Nanobody variants against a DUF1653 protein

The target was a DUF1653 domain-containing protein from an Anaerolineae bacterium, and the sequence used may be one domain of it. The site lay mostly on beta strands, offering exposed backbone alongside a mix of hydrophobic and charged side chains. Every structure here was predicted, and every statement about binding was inferred from those predictions rather than measured.

Target sequence: MNEQPEPIQMLERRFNLFPARFTWRGRVYHVDAVNECKTMSGRFDSHGMHHYWVRSDGQLLHLCEVFPRNDWLIYRDSQE

Starting nanobody (VHH, 124 residues): EVQLVESGGGVVQPGGSLRLSCAASGFTFSRYSMYWYRQAAGIERELIASITSRGSIVYVDSVKGRFTISRDNSENTMYLQMNSLRAEDTGLYYCAARRGPVVVPLFDDDVDYWGQGTLVTVSS

Folding the sequences together gives this model.
């Protein structure tokens, strides 16, 4: 997939880490569980990304937190 | 009947170590993801470490590098090795289980089974 991920607004985190509630395109999403997570570039912790594959209302969504600015992104389609 | 029984809690000095155990019965242990939570007085219970049915491990930032989660499927037991303990680690430590390979159940309702907890006190 070469699609550019979109910005989202993270509203709530659980345990000071995991995404729990966010807005995307004007809608509020509630996360029920994190099925998987992965940290990229962890050797240099000033820059990197935390990837989260989360379940929200029966859907698997792919979120990412980008360091050091803590921007949050969503990948639009990962059902391949 | 399902049971999760924690043990190994106690009183320890700062900088010390403890090893917690969670003995499970009444379900197919190898198909369940296992979790350690802790609850300090006046605070909501919080996840600190997870080990999934497939062996994936996650720690929250406050325990990374100090705590090690592990499991032994032949003994139906999960462990938490706690090193370099601090006063802030004081609390009631709960074992939890959920069917399937989920690294984080975000809410208590997503957990299938809870233990009763074992108390850890870190004090001089």
């Amino acid at each position: 997939m070469n699609e550019q991920p979109e910005p989202i607004q993270m509203l709530e985190r659980r345990f000071n880490l995991f995404p729990a509630r966010f807005t995307w395109r004007g809608r509020v999403y509630h996360v029920d569980a994190v099925n998987e997570c992965k940290t990229m570039s962890g050797r240099f912790d000033s820059h990197g990304m935390h990837h989260y594959w989360v379940r929200s209302d029966g859907q698997l969504l792919h979120l990412c937190e980008v360091f050091p600015r803590n921007d949050w992104l969503i990948y639009r389609d990962s059902q391949e | 009947e399902v049971q999760l029984v924690e043990s190994g809690g106690g009183v320890v000095q700062p900088g010390g170590s403890l090893r917690l155990s969670c003995a499970a019965s009444g379900f197919t242990f190898s198909r369940y993801s296992m979790y350690w939570y802790r609850q300090a007085a006046g605070i909501e219970r919080e996840l600190i470490a997870s080990i999934t049915s497939r062996g994936s491990i996650v720690y929250v930032d406050s325990v990374k590098g100090r705590f090690t989660i592990s499991r032994d499927n032949s003994e139906n037991t999960m462990y938490l090795q706690m090193n370099s303990l601090r006063a802030e680690d004081t609390g009631l430590y709960y074992c939890a289980a959920r069917r399937g390979p989920v690294v984080v159940p975000l809410f208590d309702d997503d957990v299938d089974y809870w233990g009763q907890g074992t108390l850890v006190t870190v004090s001089s």

Residues are numbered sequentially along each chain, not by an antibody scheme. In the starting design, the binder's CDR3 ran along the target, with V103 and V104 making backbone hydrogen bonds to target V34, and L106 making one to target D32. Binder F107 lay against target R14, and V58 in CDR2 touched target F18 and C37. From the framework, E44 formed a salt bridge with target R14, while E46 and L47 rested on target F15.

The first design made the change V104F in CDR3, where the valine sat against target F15, F18 and V34. It was a poorer predicted binder than the start and could not be placed on the target with confidence. The ring was probably too large for a position held so close to the target by backbone pairing.

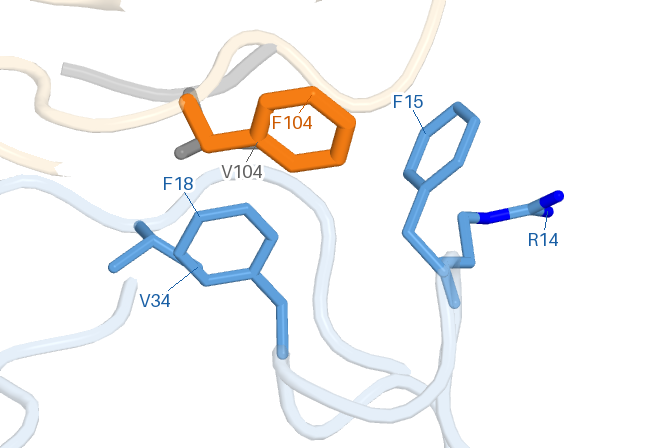
V104F beside target R14, F15, F18 and V34, with the old side chain in gray, the new one in orange and target residues in blue. Each close-up shows one of several predicted models, with close polar atoms joined by dashes; the discussion ignores those that don't recur across predictions.

The next design combined F107Y and D110H, both in CDR3. F107 had lain against target R14, and D110 had only grazed target D32. The pair ranked about the same as the start and was not kept. Y107 stayed on target R14, H110 touched target D32 and hydrogen-bonded to its backbone, and binder L106 gained contact with target V34. These added contacts brought no net predicted benefit.

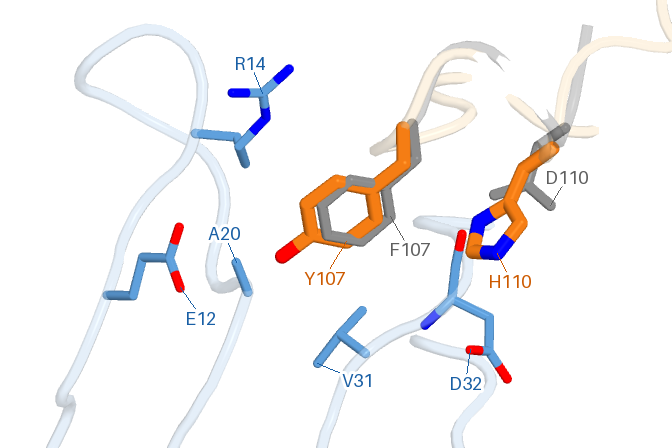
F107Y and D110H with target E12, R14, A20, V31 and D32.

F107Y was then made alone, adding a hydroxyl to the ring that lay on target R14. This design was predicted to bind better and became the best design so far. The tyrosine had the same partner as the phenylalanine, so the contacts did not explain the gain, though a more polar ring may suit these charged surroundings. The comparison also suggested that D110H had cancelled the benefit in the previous design.

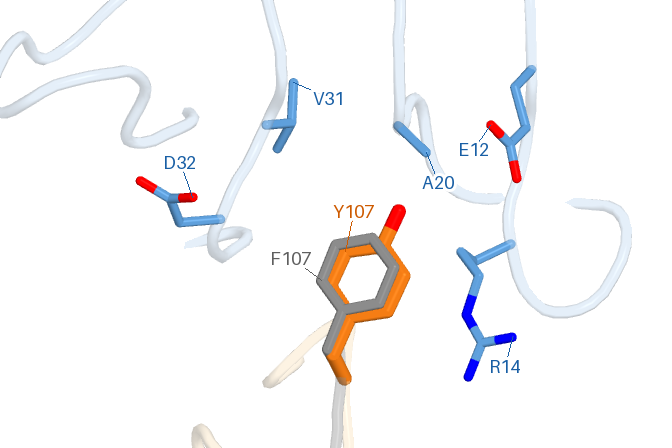
F107Y with target E12, R14, A20, V31 and D32.

With Y107 in place, D110N removed the charge from an aspartate that brushed target D32 and A33. Predicted binding was essentially unchanged, and D110 stayed. N110 settled against target D32, but neutralizing this position near an acidic residue apparently counted for little.

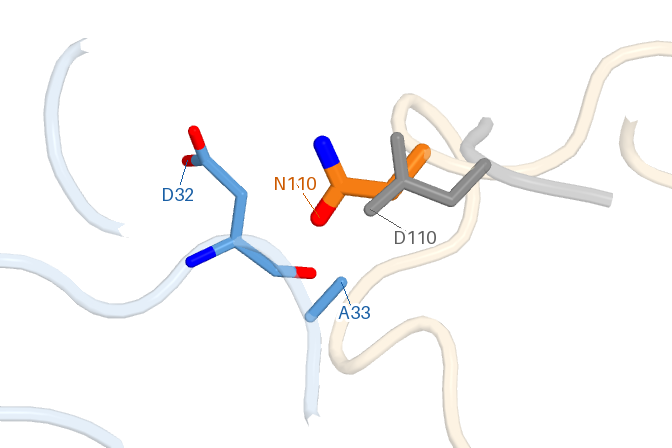
D110N near target D32 and A33.

Another design paired V58A with Y107F. Binder V58 had touched target F18 and C37, and Y107 had touched target R14. It ranked far worse than the best design so far, and no reliable pose emerged. Restoring phenylalanine gave up the earlier gain, but the starting design had formed an interface with that residue, so shortening V58 probably also removed useful hydrophobic contact.

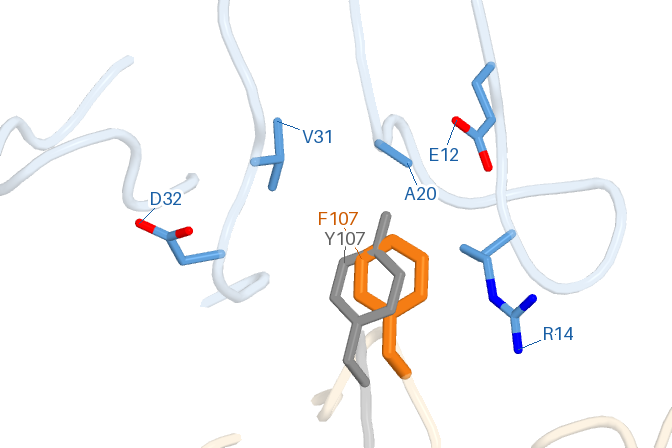
Y107F with target E12, R14, A20, V31 and D32.

V104W put the largest aromatic side chain in place of the valine that met target F15, F18 and V34. The change was expected to hurt binding severely. The complex had no dependable arrangement, consistent with an indole finding too little room between the paired backbone and the target's phenylalanines.

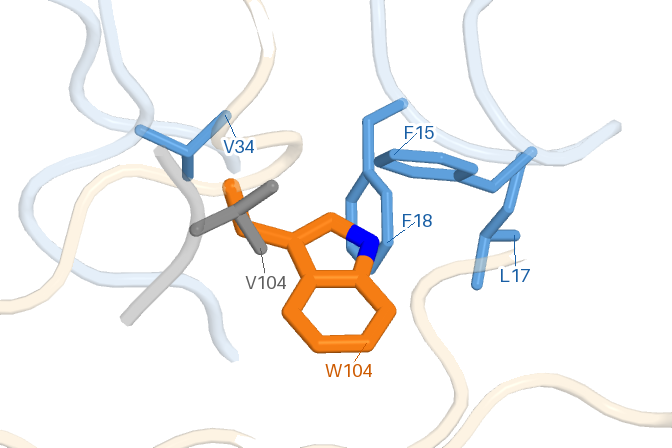
V104W laid onto the earlier design's pose, with target F15, L17, F18 and V34.

Y59N changed a CDR2 tyrosine that made only a glancing contact with target L17. The design ranked worse, and N59 had no consistent contact with the target. So faint an interaction hardly explained the result, and the tyrosine may instead have helped support the binder's own structure around V58.

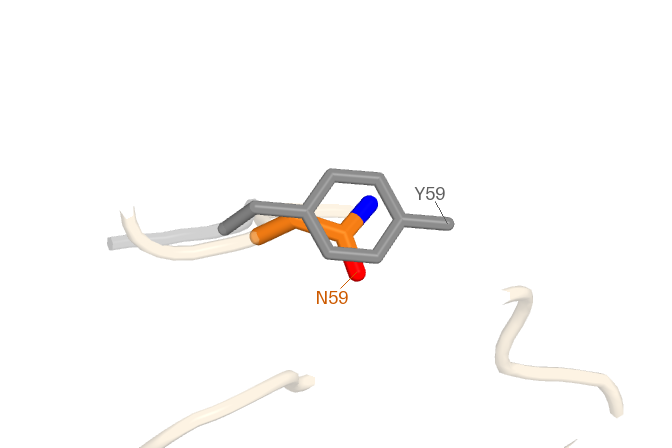
Y59N, with no target residue close enough to be drawn.

V104I added a single carbon to the valine lying against target F15, F18 and V34, while keeping its beta branch. This was a far poorer predicted binder, and its position on the target was uncertain. Isoleucine suits a strand much as valine does, so a tight limit on space seemed the likelier cause.

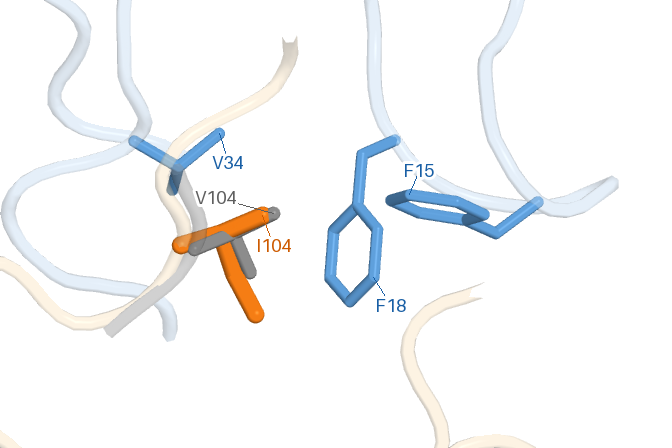
V104I with target F15, F18 and V34.

V104Y offered the same patch, target F15, F18 and V34, an aromatic ring with a polar tip. It was predicted to bind far worse and gave no trustworthy pose. Neighboring phenylalanines might seem to invite ring stacking, but there was apparently no space for it from this position.

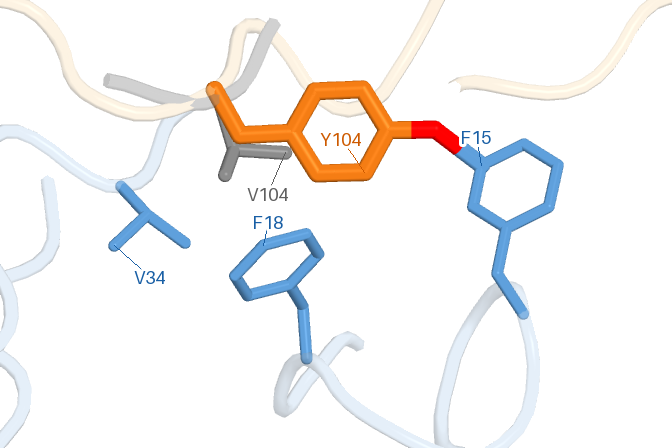
V104Y with target F15, F18 and V34.

L106A shortened a CDR3 leucine that nestled among target R14, A20, V31, D32 and A33, while its backbone hydrogen-bonded to target R14 and D32. The design ranked far worse and could not be confidently placed. Alanine can make the same backbone bonds, so the loss suggested that the leucine side chain was needed to fill this hollow and seat the loop.

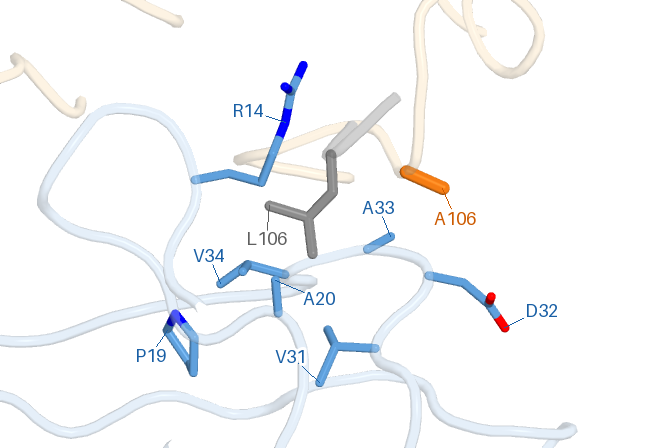
L106A laid onto the earlier design's pose, with target R14, P19, A20, V31, D32, A33 and V34.

L106D replaced that leucine, lodged between target R14, A20 and the stretch from V31 to A33, with an acid of roughly similar shape. This was expected to hurt greatly, and no convincing complex formed. Any attraction to target R14 was probably outweighed by the loss of hydrophobic contact and the cost of burying a charge near target D32.

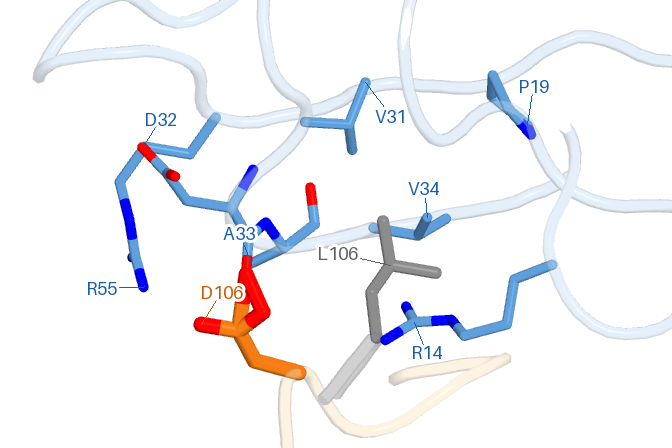
L106D with target R14, P19, V31, D32, A33, V34 and R55.

V103F and L106W came together. Binder V103 had paired with the backbone of target V34 and N35 and touched both, along with E36, while L106 occupied its hollow beside target R14 and A20. The design was a far poorer predicted binder, with no settled pose. One or both rings may have pushed CDR3 off the target strand, but their effects could not be separated.

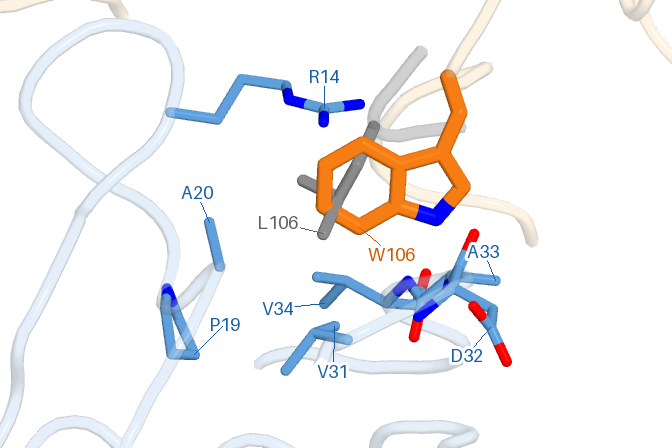
L106W with target R14, P19, A20, V31, D32, A33 and V34.

V103L lengthened the side chain that lay over target V34, N35 and E36. It ranked better and, carried forward with Y107, gave the best design so far. L103 kept the backbone bond to target V34, though not the one to N35, and its side chain now lay on target E36 and C37. Binder L106 also gained contact with target F18 and lost it with A33. The longer aliphatic chain may have fitted better by reaching farther along the strand.

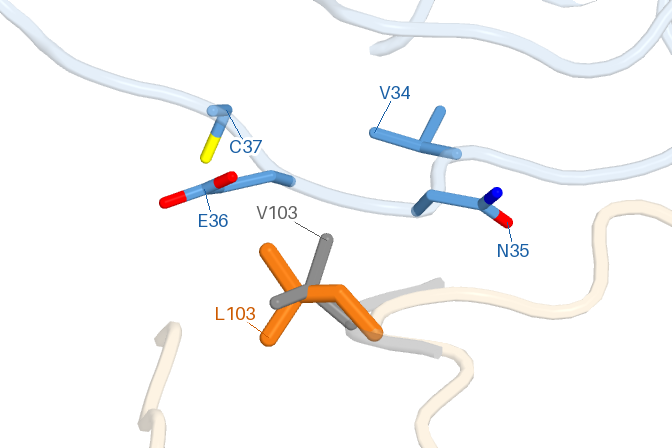
V103L with target V34, N35, E36 and C37.

R98L and V102D were then made in CDR3. R98 had no lasting contact with the target, and V102 only skimmed target A33, V34 and N35. The design was predicted to bind far worse. Yet D102 touched target A33 and N35, hydrogen-bonded to N35 and formed a salt bridge with target R55. Binder L103 regained its backbone bond to target N35, and Y107 hydrogen-bonded to target E12, while binder V58 lost contact with target F18. These mostly added contacts did not explain the drop. Removing water from the aspartate may have been costly, or R98 may have helped shape the loop, but neither change was tried alone.

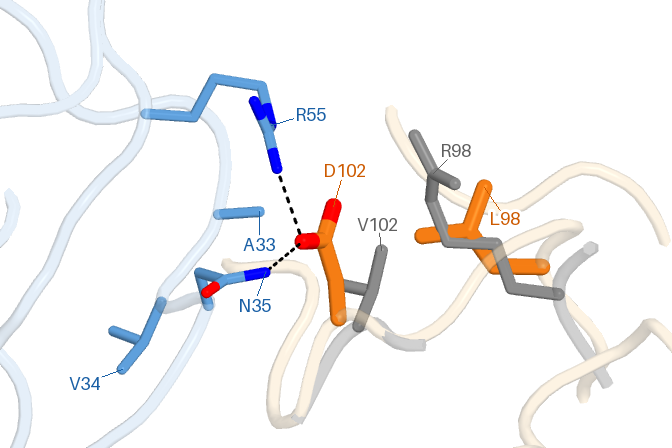
V102D and R98L with target A33, V34, N35 and R55.

Y107W was combined with D110E. Binder Y107 had rested on target R14, and D110 had sat near the like charge of target D32. This was a better predicted binder and became the best design so far, with both changes kept. W107 spread across target R14, A20, H30 and D32, and hydrogen-bonded to target H30 and the backbone of V31. E110 touched target D32, with the two negative charges still close. The broader reach of the indole was a plausible reason for the gain, although no design separated it from the glutamate.

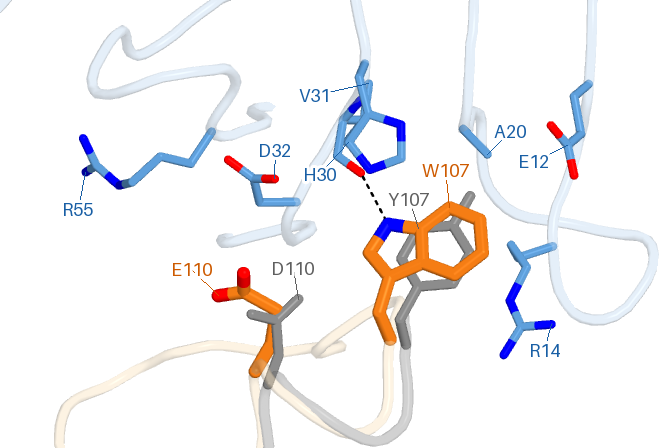
Y107W and D110E with target E12, R14, A20, H30, V31, D32 and R55.

V102H and L106Y followed. Binder V102 had lightly touched target A33, V34 and N35, while L106 sat among target R14, F18, A20, V31, D32 and A33. The design ranked far worse. H102 made only faint contact with target V34 and N35. Y106 kept the leucine's partners, added target P19 and V34, and hydrogen-bonded to the P19 backbone. However, binder W107 lost its bond to target V31, and E110 no longer met target D32. The tyrosine may have fitted only by displacing the loop beyond it, though a cost from the histidine could not be excluded.

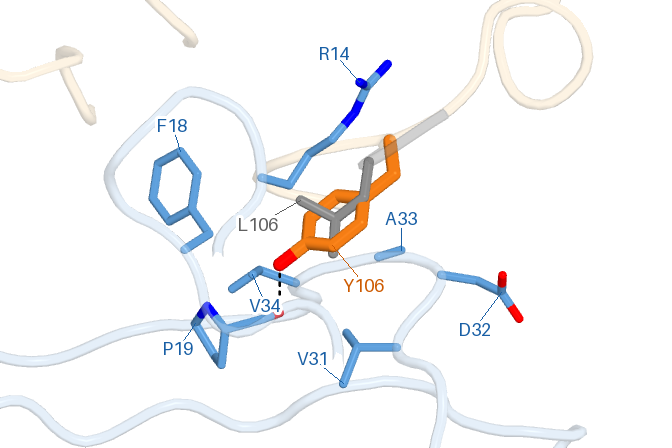
L106Y with target R14, F18, P19, V31, D32, A33 and V34.

L103H was paired with W107D. The leucine had lain on target E36 and C37, and the tryptophan had covered target R14, A20, H30 and D32. Together the changes were expected to hurt badly, and the binder had no reliable placement. Both gave up hydrophobic surface, and the aspartate would have brought another negative charge near target D32, so either could have contributed.

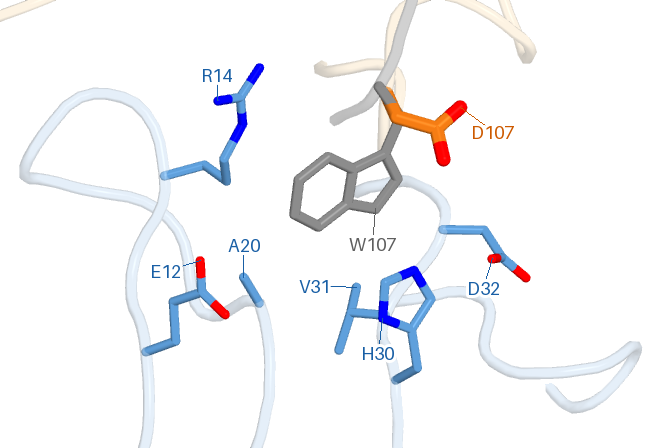
W107D laid onto the earlier design's pose, with target E12, R14, A20, H30, V31 and D32.

V104L lengthened the side chain touching target F15, F18 and V34 and moved its branch outward. The design was predicted to bind far worse. L104 retained the backbone bond to target V34 and contact with both phenylalanines, but no longer nestled against V34, and framework E46 lost its contact with target F15. As with the other replacements here, extra bulk seemed to disturb a close fit.

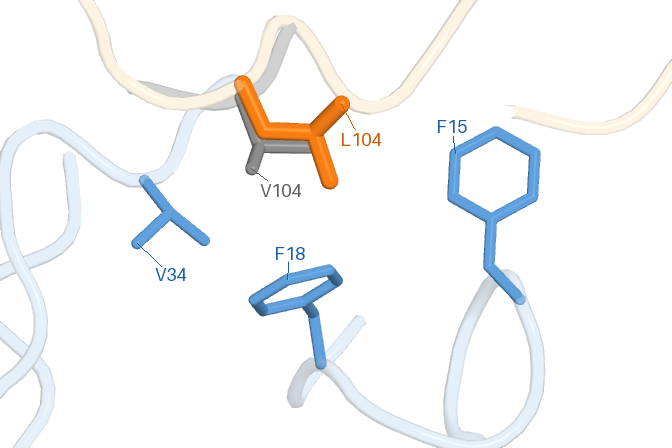
V104L with target F15, F18 and V34.

The best design overall differed from the start by V103L, F107W and D110E. It ranked far better than the starting design, and its interface was predicted with confidence.

Final sequence: EVQLVESGGGVVQPGGSLRLSCAASGFTFSRYSMYWYRQAAGIERELIASITSRGSIVYVDSVKGRFTISRDNSENTMYLQMNSLRAEDTGLYYCAARRGPVLVPLWDDEVDYWGQGTLVTVSS

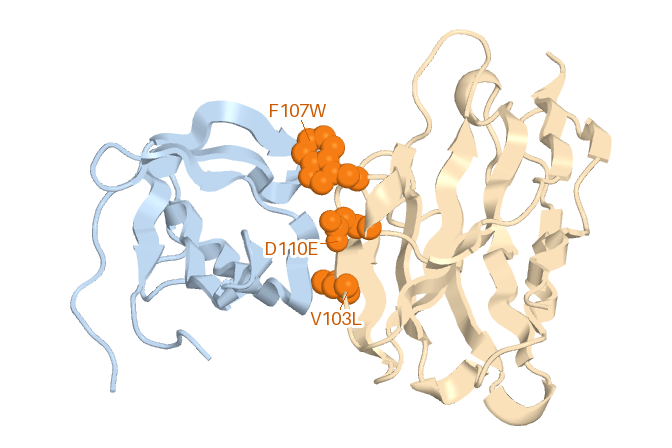
The whole final complex, with the target in pale blue, the binder in pale orange and the side chains that differ from the start as orange spheres.

For this target, the predictions favored a CDR3 that paired its backbone with target D32, V34 and N35 and carried closely fitted hydrophobic side chains. Binder position 104 wanted valine against target F15, F18 and V34. Every replacement tried was larger and ranked worse, even isoleucine and leucine. Position 106 wanted leucine in the hollow by target R14, A20 and V31. Leucine was preferred to valine at 103, over target E36 and C37. Position 107 favored an aromatic ring with a hydrogen-bonding group against target R14, with tyrosine ahead of phenylalanine and tryptophan best when accompanied by E110.

Around that core, the predictions supported keeping binder V58 and Y59, while framework E44, E46 and L47 contacted target R14 and F15 but were never varied. Binder position 110 was comparatively tolerant, and removing its charge brought no predicted gain. The things to avoid were added bulk at 104 and a small or acidic residue at 106. On the weaker evidence of paired changes, so were aromatics at 106, L103H with W107D, and R98L with V102D. Extra hydrogen bonds or a new salt bridge were not in themselves a sign of a better predicted binder.